Design review of an antibody Fv against human papillomavirus type 60 protein E6

The target was protein E6 of human papillomavirus type 60: MQMEEDRFPTTVADYCSEFDIPLKDLKLKCVFCRFYLTEQQLAAFYIKNLKLVWKNRYCFACCTPCLRLTAKFEAENYFQCMCKGEVLEVLTRIPLSSLSVRCFDCLTLLSFAEKIDCIISGQNFYLVRGRWRSYCRNCIEK

The starting Fv, with heavy (H:) and light (L:) chains each numbered sequentially, was: VH: QVQLVQSGAEVKKPGASVKVSCKAFGYTFIYSRIHWVRQAPGQGLEWVGWIKRNSGKPRYAQKFQGRVTMTRDTSISTAYMELSRLRSDDTAVYYCARTGPPQPFAGFSWGQGTMVTVSS VL: DIQMTQSPSSVSASVGDRVTIACQASQYIYDYLNWYQQRPGKAPQLLIYKEDPDKSGVPSRFSGSGSGTDFTLTINSLQPEDFATYYCQQLNLRSATFGGGTKLEIK

Predicted structure:
């Protein structure tokens, strides 16, 4: 028997579905800087499938600048190890197509094609706070 | 700004049904839910239920389950509450209300109320 | 369902007095509580709402306090326009529930 859940939605998609609000009309503040996200920043947060932060009955997202600062902070303080992409499937026991990898700089989820691009270009894969990172096409240097 | 406008007063006989409308103006209907609350003369506020705009999914207070039907027509930004098998103790002012952006728990903005009188 | 118990049911007071109204939830509701003021013949109006958690936007003579199950509304230095009926309300994803109301009358 399915029952209506009392728990707060944790993704933008679930928030919009629960509260019957189209994404274009949604207004959320950044948890860090407390300014409202722009439409573009909210769309970026949504596409990255990041988790909403609930402080009691108030819901927050994270704007793009604060997200980049957070990514930098985590990389500096929670770096664990790095490896080349050729050994990732062996190390993780997860197929590359299924392995969640985020961009080191902007935390965008890498597509399968982007993961392959990183392998071919010789980019390192970094383990930060239990999560793998490399570079998306927009943030890749040289 | 209060932008919920309700239909006019109704007088009904016991056993009949009543359908109250609540039209939203401006931005209000694009938000999550329309709630219905009633208040009998000299009495407190009693929650009847809510309806979601997009899905049309309602939720009713247990007391009204089986007698109340909530619907909406998104093309004219209007929500409806129908109460059947009316009794004299259903005499009350019926309010529609919404929760608004940016926070869904911001409390209610109310319509002006619709007096429903049930008498022989 | 969550039940809201509000006390007192009525109070007589004079302009300038301090009045405290209590509201108790039948289960833990964190701080999901709203207060409404209702004048005769009018729809209720939201009285206390913290629109921005970083901002202290509570009206000066009205203050709400409490969390969990026990909440209070305090009106400092009553004004003539404050004589009305007050309701507490819990509001969550499933439902809304109101207290029985407190009628504030001029003495």
């Amino acid at each position: 028997m399915q029952m209506e859940e009392d728990r707060f939605p944790t993704t933008v998609a679930d928030y919009c579905s629960e509260f019957d609000i189209p994404l274009k009309d949604l207004k959320l503040k950044c948890v860090f800087c407390r300014f409202y996200l722009t439409e573009q920043q909210l769309a970026a947060f949504y596409i990255k499938n990041l988790k909403l932060v609930w402080k009691n009955r108030y819901c927050f997202a994270c704007c793009t600048p604060c997200l980049r600062l957070t990514a930098k902070f985590e990389a500096e303080n929670y770096f664990q190890c790095m490896c080349k992409g050729e050994v990732l499937e062996v190390l993780t026991r997860i197929p590359l197509s299924s392995l969640s990898v985020r961009c080191f700089d902007c935390l965008t989820l890498l597509s399968f094609a982007e993961k392959i691009d990183c392998i071919i270009s010789g980019q390192n894969f970094y383990l930060v706070r239990g999560r793998w990172r490399s570079y998306c096409r927009n943030c890749i240097e040289k | 700004q209060v932008q919920l406008v309700q239909s006019g007063a109704e007088v009904k006989k016991p056993g009949a049904s009543v359908k109250v409308s609540c039209k939203a103006f401006g931005y209000t209907f694009i938000y999550s839910r329309i709630h219905w609350v009633r208040q009998a003369p000299g009495q407190g506020l009693e929650w009847v239920g809510w309806i979601k705009r997009n899905s049309g999914k309602p939720r009713y207070a247990q007391k009204f389950q089986g007698r109340v039907t909530m619907t909406r027509d998104t093309s004219i930004s209007t929500a409806y509450m129908e109460l059947s098998r009316l009794r004299s103790d259903d005499t009350a002012v019926y309010y529609c209300a919404r929760t608004g952006p940016p926070q869904p728990f911001a409390g209610f903005s109310w319509g002006q109320g619709t007096m429903v009188t049930v008498s022989s | 369902d969550i039940q809201m118990t509000q006390s007192p049911s009525s109070v007589s007071a004079s302009v300038g007095d301090r009045v405290t109204i209590a509201c108790q939830a039948s289960q833990y509701i964190y701080d999901y509580l709203n207060w409404y003021q209702q004048r005769p013949g009018k729809a209720p109006q939201l009285l206390i709402y913290k629109e921005d958690p970083d901002k202290s936007g509570v009206p000066s003579r009205f203050s709400g306090s409490g969390s969990g199950t026990d909440f209070t509304l305090t009106i400092n230095s009553l004004q003539p326009e404050d004589f009305a009926t007050y309701y507490c309300q819990q509001l969550n994803l499933r439902s809304a529930t109101f207290g029985g109301g407190t009628k504030l009358e001029i003495k």

All structures and binding outcomes here were predicted by computation, and none was measured.

The first variant carried L:p.Lys50Met in CDR-L2, where the lysine's backbone had hydrogen-bonded to target Tyr58. Computed binding to the target was essentially unaltered. The methionine could not be placed reliably, so no structural reason emerged. The starting design remained the parent sequence.

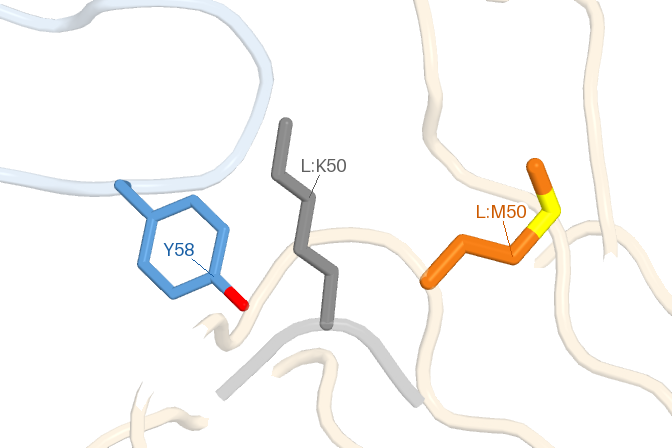
L:p.Lys50Met is shown with the old side chain in gray, the new one in orange and target Tyr58 in blue. Only one of the repeated predictions is pictured each time, with dashes for its possible hydrogen bonds; a bond that most other predictions lack is treated as absent in the text.

The next variant paired H:p.Arg53Leu in CDR-H2 with L:p.Tyr32Ser in CDR-L1. The arginine's backbone had hydrogen-bonded to target Asp20, while the tyrosine had rested against target Phe8, Asn56 and Arg57 and bonded to the Asn56 backbone. For this pair, the predicted binding verdict was strongly favorable, and both mutations entered the parent sequence. H:Leu53 made no lasting target contact and L:Ser32 only grazed Phe8 and Arg57, but H:Pro101 now settled against target Tyr15, Phe19 and Ile21. Better seating of CDR-H3 on this hydrophobic patch may have supplied the gain, which could not be assigned to either mutation alone.

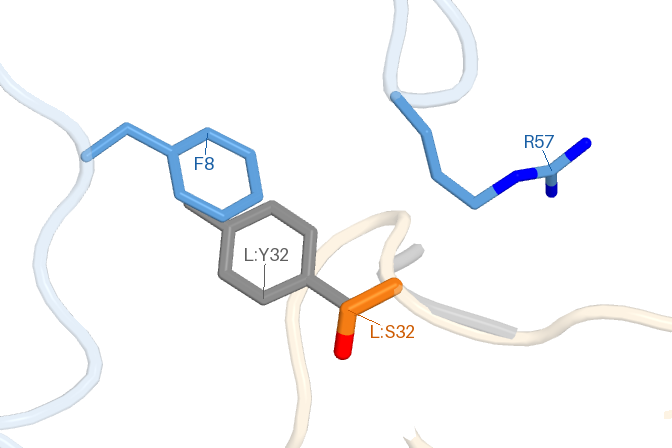
L:p.Tyr32Ser is shown near target Phe8 and Arg57, with the old binder laid onto the new pose.

L:p.Lys55Gln changed a CDR-L2 residue with no stable target contact. In its presence, modeled binding appeared unaffected, and it was not kept. The glutamine also stayed off the target, which probably explained why losing the charge mattered little.

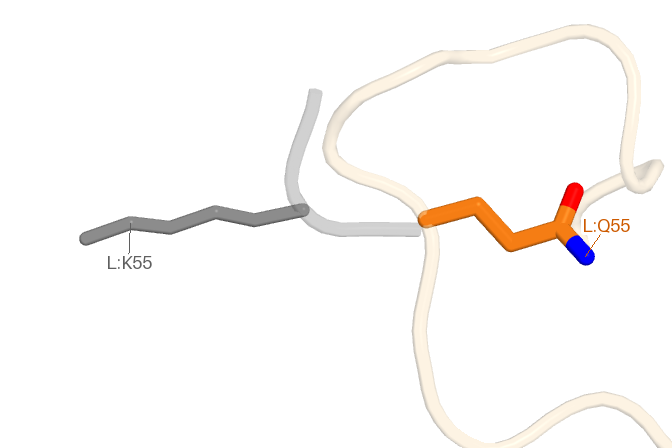
L:p.Lys55Gln is shown with no target residue close enough to draw.

H:p.Pro101Ile replaced the CDR-H3 proline lying against target Tyr15, Phe19 and Ile21. Computed binding was weaker, so the proline stayed. Isoleucine still reached both aromatic residues but lost Ile21. Since it was also hydrophobic, the proline's ring shape or its restraint on the backbone was likely what suited this patch.

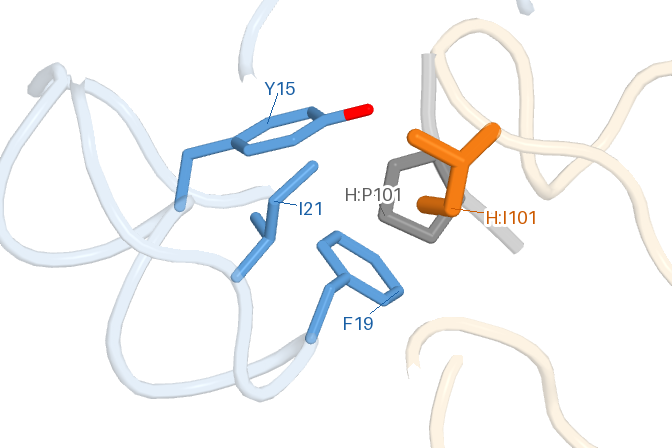
H:p.Pro101Ile is shown with target Tyr15, Phe19 and Ile21.

L:p.Arg94His altered a CDR-L3 arginine that had touched target Glu5 and formed a salt bridge with it. The predicted verdict on binding was neutral, and the parent sequence stood. Histidine instead contacted and hydrogen-bonded to target Asp6, perhaps trading one polar contact on this acidic stretch for a comparable one.

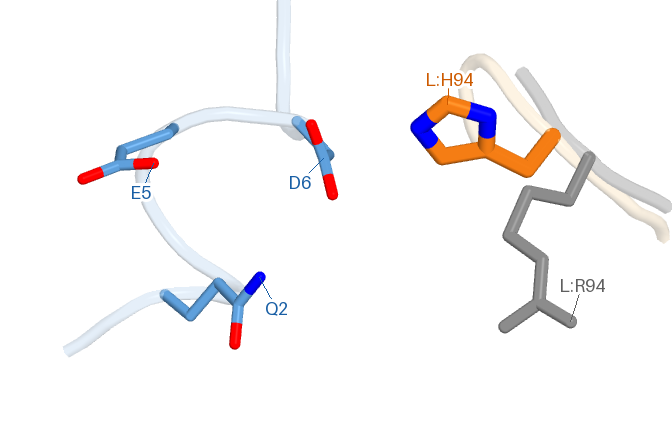
L:p.Arg94His is shown with target Gln2, Glu5 and Asp6.

H:p.Asn54Arg lengthened a CDR-H2 side chain that had leaned on target Asp20. With arginine present, predicted binding appeared unchanged, and the asparagine was retained. Arginine kept that contact and bonded to the Asp20 backbone. Asparagine made the same bond in several other variants, so the longer side chain seemed to offer little new.

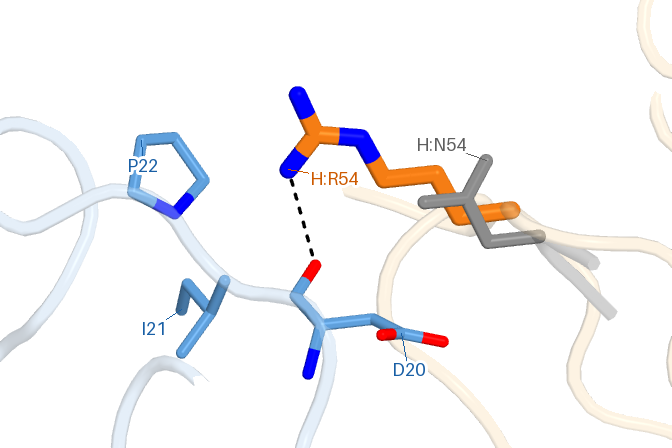
H:p.Asn54Arg is shown with target Asp20, Ile21 and Pro22.

L:p.Arg94Tyr put an aromatic ring in place of the arginine paired with target Glu5. Computed binding stayed about level, and the mutation was dropped. Tyrosine lay against target Gln2 and hydrogen-bonded to Glu4. Arginine, histidine and tyrosine had each found different partners, suggesting an adaptable target N-terminus with little preference among them.

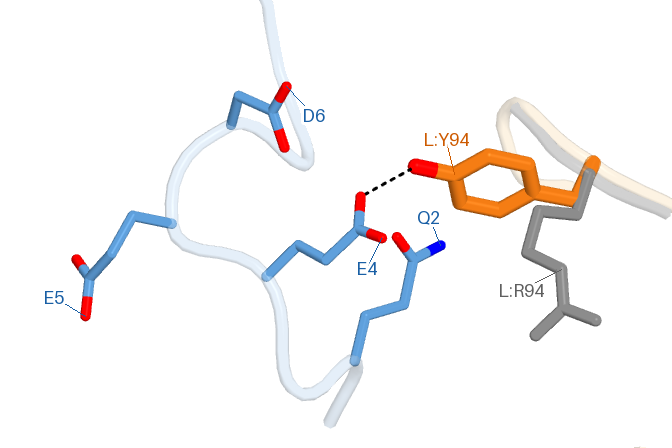
L:p.Arg94Tyr is shown with target Gln2, Glu4, Glu5 and Asp6.

H:p.Phe105Glu placed an acid in CDR-H3 where phenylalanine had nestled against target Phe8, Phe19 and Trp54. The modeled binding verdict was neutral, leaving the parent sequence as it was. In a shifted pose, glutamate formed a salt bridge with target Arg7, touched Phe8 and Arg57, and bonded to Arg57 through its backbone. These polar contacts may have offset the lost aromatic packing.

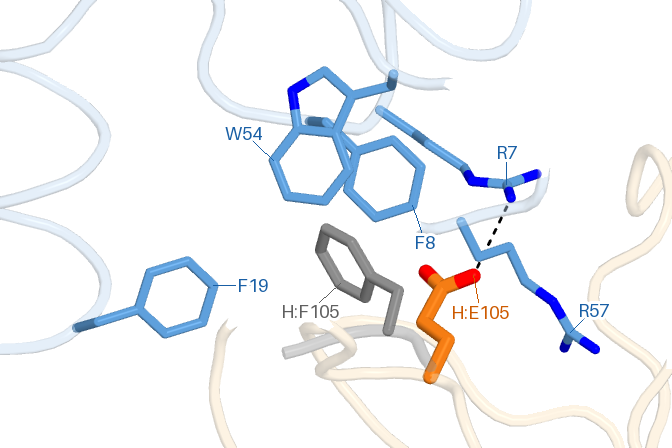
H:p.Phe105Glu is shown with target Arg7, Phe8, Phe19, Trp54 and Arg57.

H:p.Pro102Val and H:p.Pro104Trp came together in CDR-H3. The backbone of H:Pro102 had hydrogen-bonded to target Tyr15, and H:Pro104 had fitted against Tyr15, Phe19 and Trp54. In their presence, predicted binding appeared diminished, and neither was kept. Valine merely brushed target Tyr58. Tryptophan bonded to Tyr15 and covered Tyr15, Phe19 and Ile21, while H:Pro101 lost its hold on Tyr15 and Phe19. The bulky ring may have displaced that proline, or the loop may have loosened, but the two mutations were not tested separately.

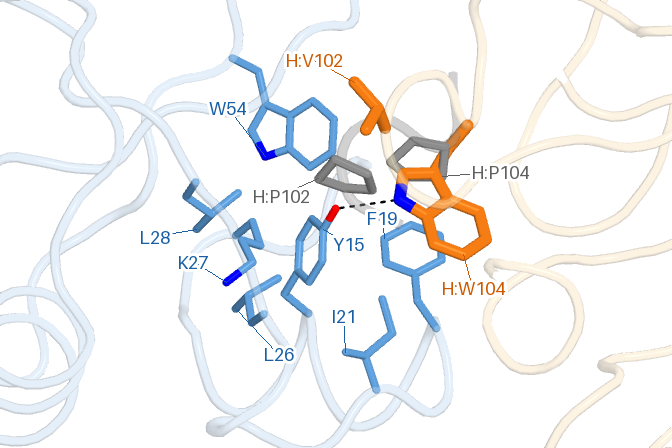
H:p.Pro102Val and H:p.Pro104Trp are shown with target residues including Tyr15, Phe19, Ile21 and Trp54.

H:p.Tyr31Trp enlarged a CDR-H1 tyrosine that had lain along target Asp20, Ile21, Pro22 and Asp25 and hydrogen-bonded to Asp25. The computation gave weaker binding, so the tyrosine remained. Tryptophan preserved most of the packing but lost the Asp20 contact and the bond to Asp25, pointing to a likely role for the tyrosine hydroxyl.

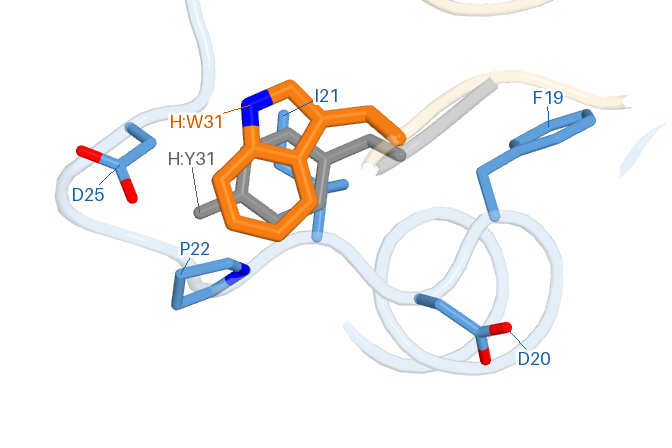
H:p.Tyr31Trp is shown with target Phe19, Asp20, Ile21, Pro22 and Asp25.

H:p.Gly107Phe added a side chain at a CDR-H3 position lacking any consistent target contact. The predicted binding verdict was slightly favorable, and the mutation joined the parent sequence. Phenylalanine did not engage the target either. Elsewhere, H:Asn54 and H:Ser55 gained hydrogen bonds to target Asp20 and L:Tyr49 gained one to the target Arg57 backbone, while H:Pro101 slipped off Ile21. Any benefit was presumably indirect, through loop shape.

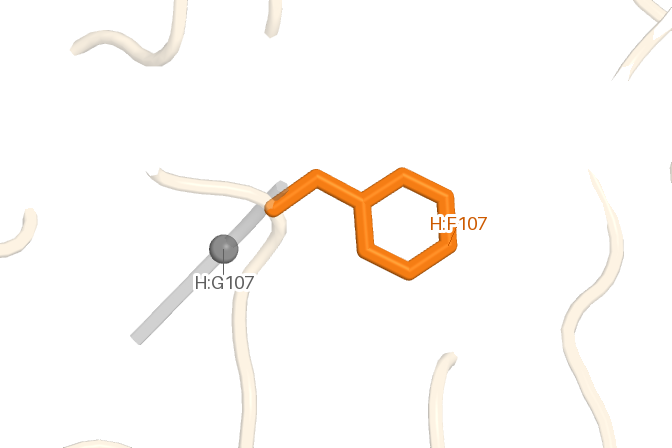
H:p.Gly107Phe is shown with the old binder laid onto the new pose and no target residue near enough to draw.

H:p.Asn54Arg was tried again in this parent sequence, where asparagine touched target Asp20 and bonded to its backbone. Modeled binding appeared diminished, though with some doubt, and the mutation was left out. Arginine formed a salt bridge with Asp20 and reached Pro22 but gave up the backbone bond, and H:Pro101 lost target Phe19. Such losses may have outweighed the charge pair; arginine had helped in neither background.

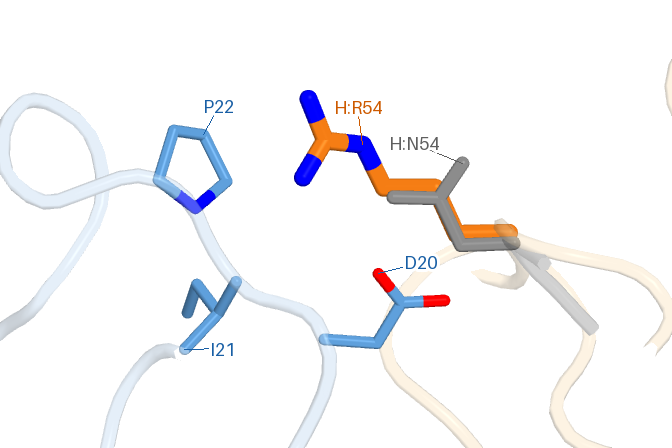
H:p.Asn54Arg is shown beside target Asp20, Ile21 and Pro22.

H:p.Thr28Ser trimmed a CDR-H1 residue that had no persistent contact with the target. Computed binding was much the same, and the threonine stayed. Serine likewise found no partner, consistent with a conservative change outside the interface.

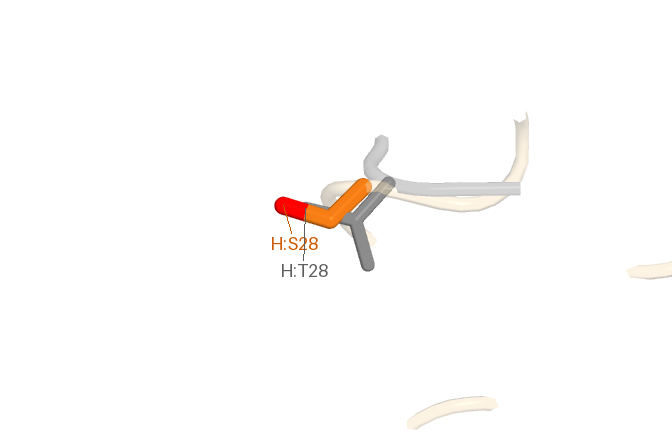
H:p.Thr28Ser is shown with no target residue within drawing range.

L:p.Leu93Arg introduced a charge in CDR-L3 where leucine had pressed against target Glu18 and Phe19. The predicted verdict on binding was strongly unfavorable, and leucine was retained. Arginine formed salt bridges with target Asp14 and Glu18, touched Asp6 and bonded to the backbones of Glu5 and Arg7. However, it left Phe19, and H:Phe105 lost its contacts with target Arg57. The added polar contacts apparently could not repay the lost hydrophobic fit and the cost of burying a charge.

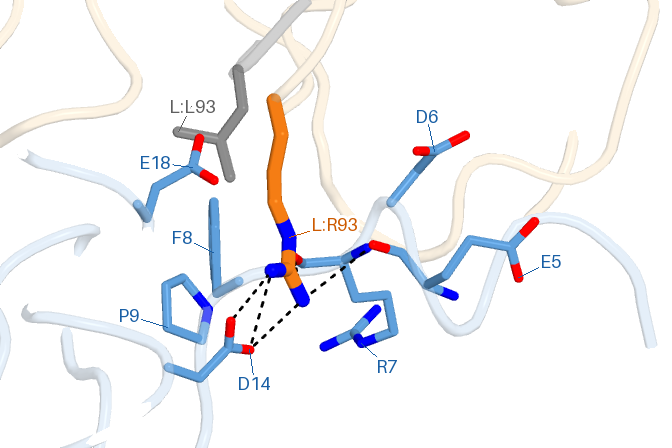
L:p.Leu93Arg is shown with target residues including Glu5, Asp6, Arg7, Asp14 and Glu18.

L:p.Ser32Tyr restored the original tyrosine where serine had only skimmed target Arg7 and Arg57. With tyrosine back, predicted binding appeared unaffected, so serine remained. The ring lay against target Phe8 and Arg57, while H:Phe105 lost its packing on Arg57, possibly an even exchange. This hinted that H:p.Arg53Leu had mattered more in the earlier pair, although the background had since changed.

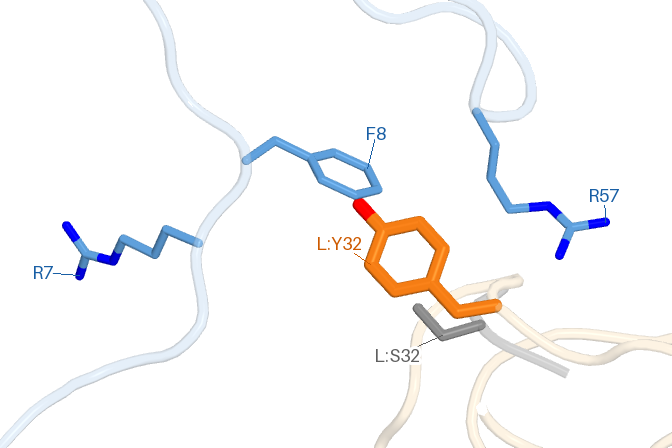
L:p.Ser32Tyr is shown with target Arg7, Phe8 and Arg57.

H:p.Gly100Ser replaced a CDR-H3 glycine that made no sustained target contact. Computed binding was tighter, and the mutation was carried forward. Serine also stayed clear of the target, but H:Pro102 gained contact with target Tyr58 and H:Tyr31 with Asp20, while L:Tyr49 and L:Lys50 lost contacts with Tyr58. Replacing a flexible glycine may have steadied the loop, though the contacts alone did not settle the cause.

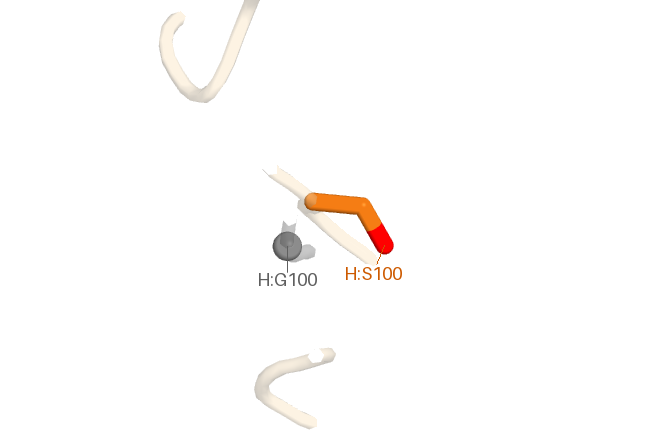
H:p.Gly100Ser is shown with no target residue close enough to include.

The best design overall combined H:p.Arg53Leu, H:p.Gly100Ser, H:p.Gly107Phe and L:p.Tyr32Ser. It was predicted to bind far better than the start, with moderate confidence in the modeled interface. Its sequence was: VH: QVQLVQSGAEVKKPGASVKVSCKAFGYTFIYSRIHWVRQAPGQGLEWVGWIKLNSGKPRYAQKFQGRVTMTRDTSISTAYMELSRLRSDDTAVYYCARTSPPQPFAFFSWGQGTMVTVSS VL: DIQMTQSPSSVSASVGDRVTIACQASQYIYDSLNWYQQRPGKAPQLLIYKEDPDKSGVPSRFSGSGSGTDFTLTINSLQPEDFATYYCQQLNLRSATFGGGTKLEIK

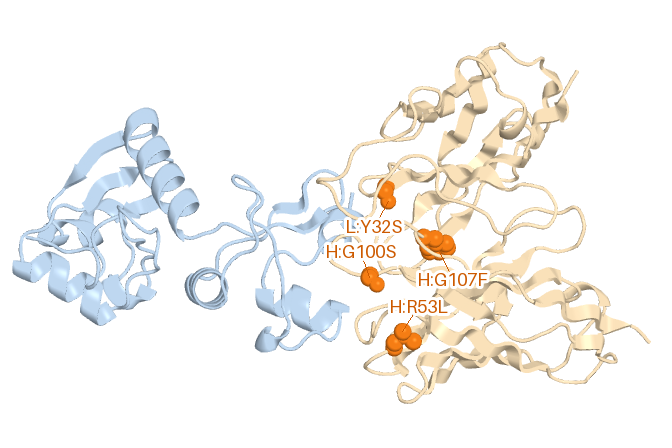
The whole final complex is shown with the target in pale blue, the binder in pale orange and side chains that differ from the start as orange spheres.

Taken together, the predictions favored compact, nonpolar side chains on the target's aromatic surface: H:Pro101 against Tyr15 and Phe19, H:Pro104 against Phe19 and Trp54, H:Pro102 against Tyr58, and L:Leu93 against Phe19 and neighboring Glu18. H:Phe105 covered target Phe8, Trp54 and Arg57, though glutamate was tolerated there in a shifted pose. Around this core, the predictions preferred a tyrosine at H:31 that could bond to target Asp25, and a small polar asparagine at H:54 beside Asp20. Modeled salt bridges joined H:Arg33 to target Glu18, L:Asp31 to Arg7, L:Asp52 to Lys29, and L:Asp54 to Lys29 and Arg34, but those positions were never varied.

The predicted gains all came with new residues that made little or no target contact, including replacements for the glycines flanking the contacting stretch of CDR-H3. The substitutions tried at H:28, L:50, L:55 and L:94 made little difference. The predictions argued most strongly against arginine at L:93, and also against isoleucine at H:101, the valine and tryptophan pair at H:102 and H:104, tryptophan at H:31 and, less certainly, arginine at H:54.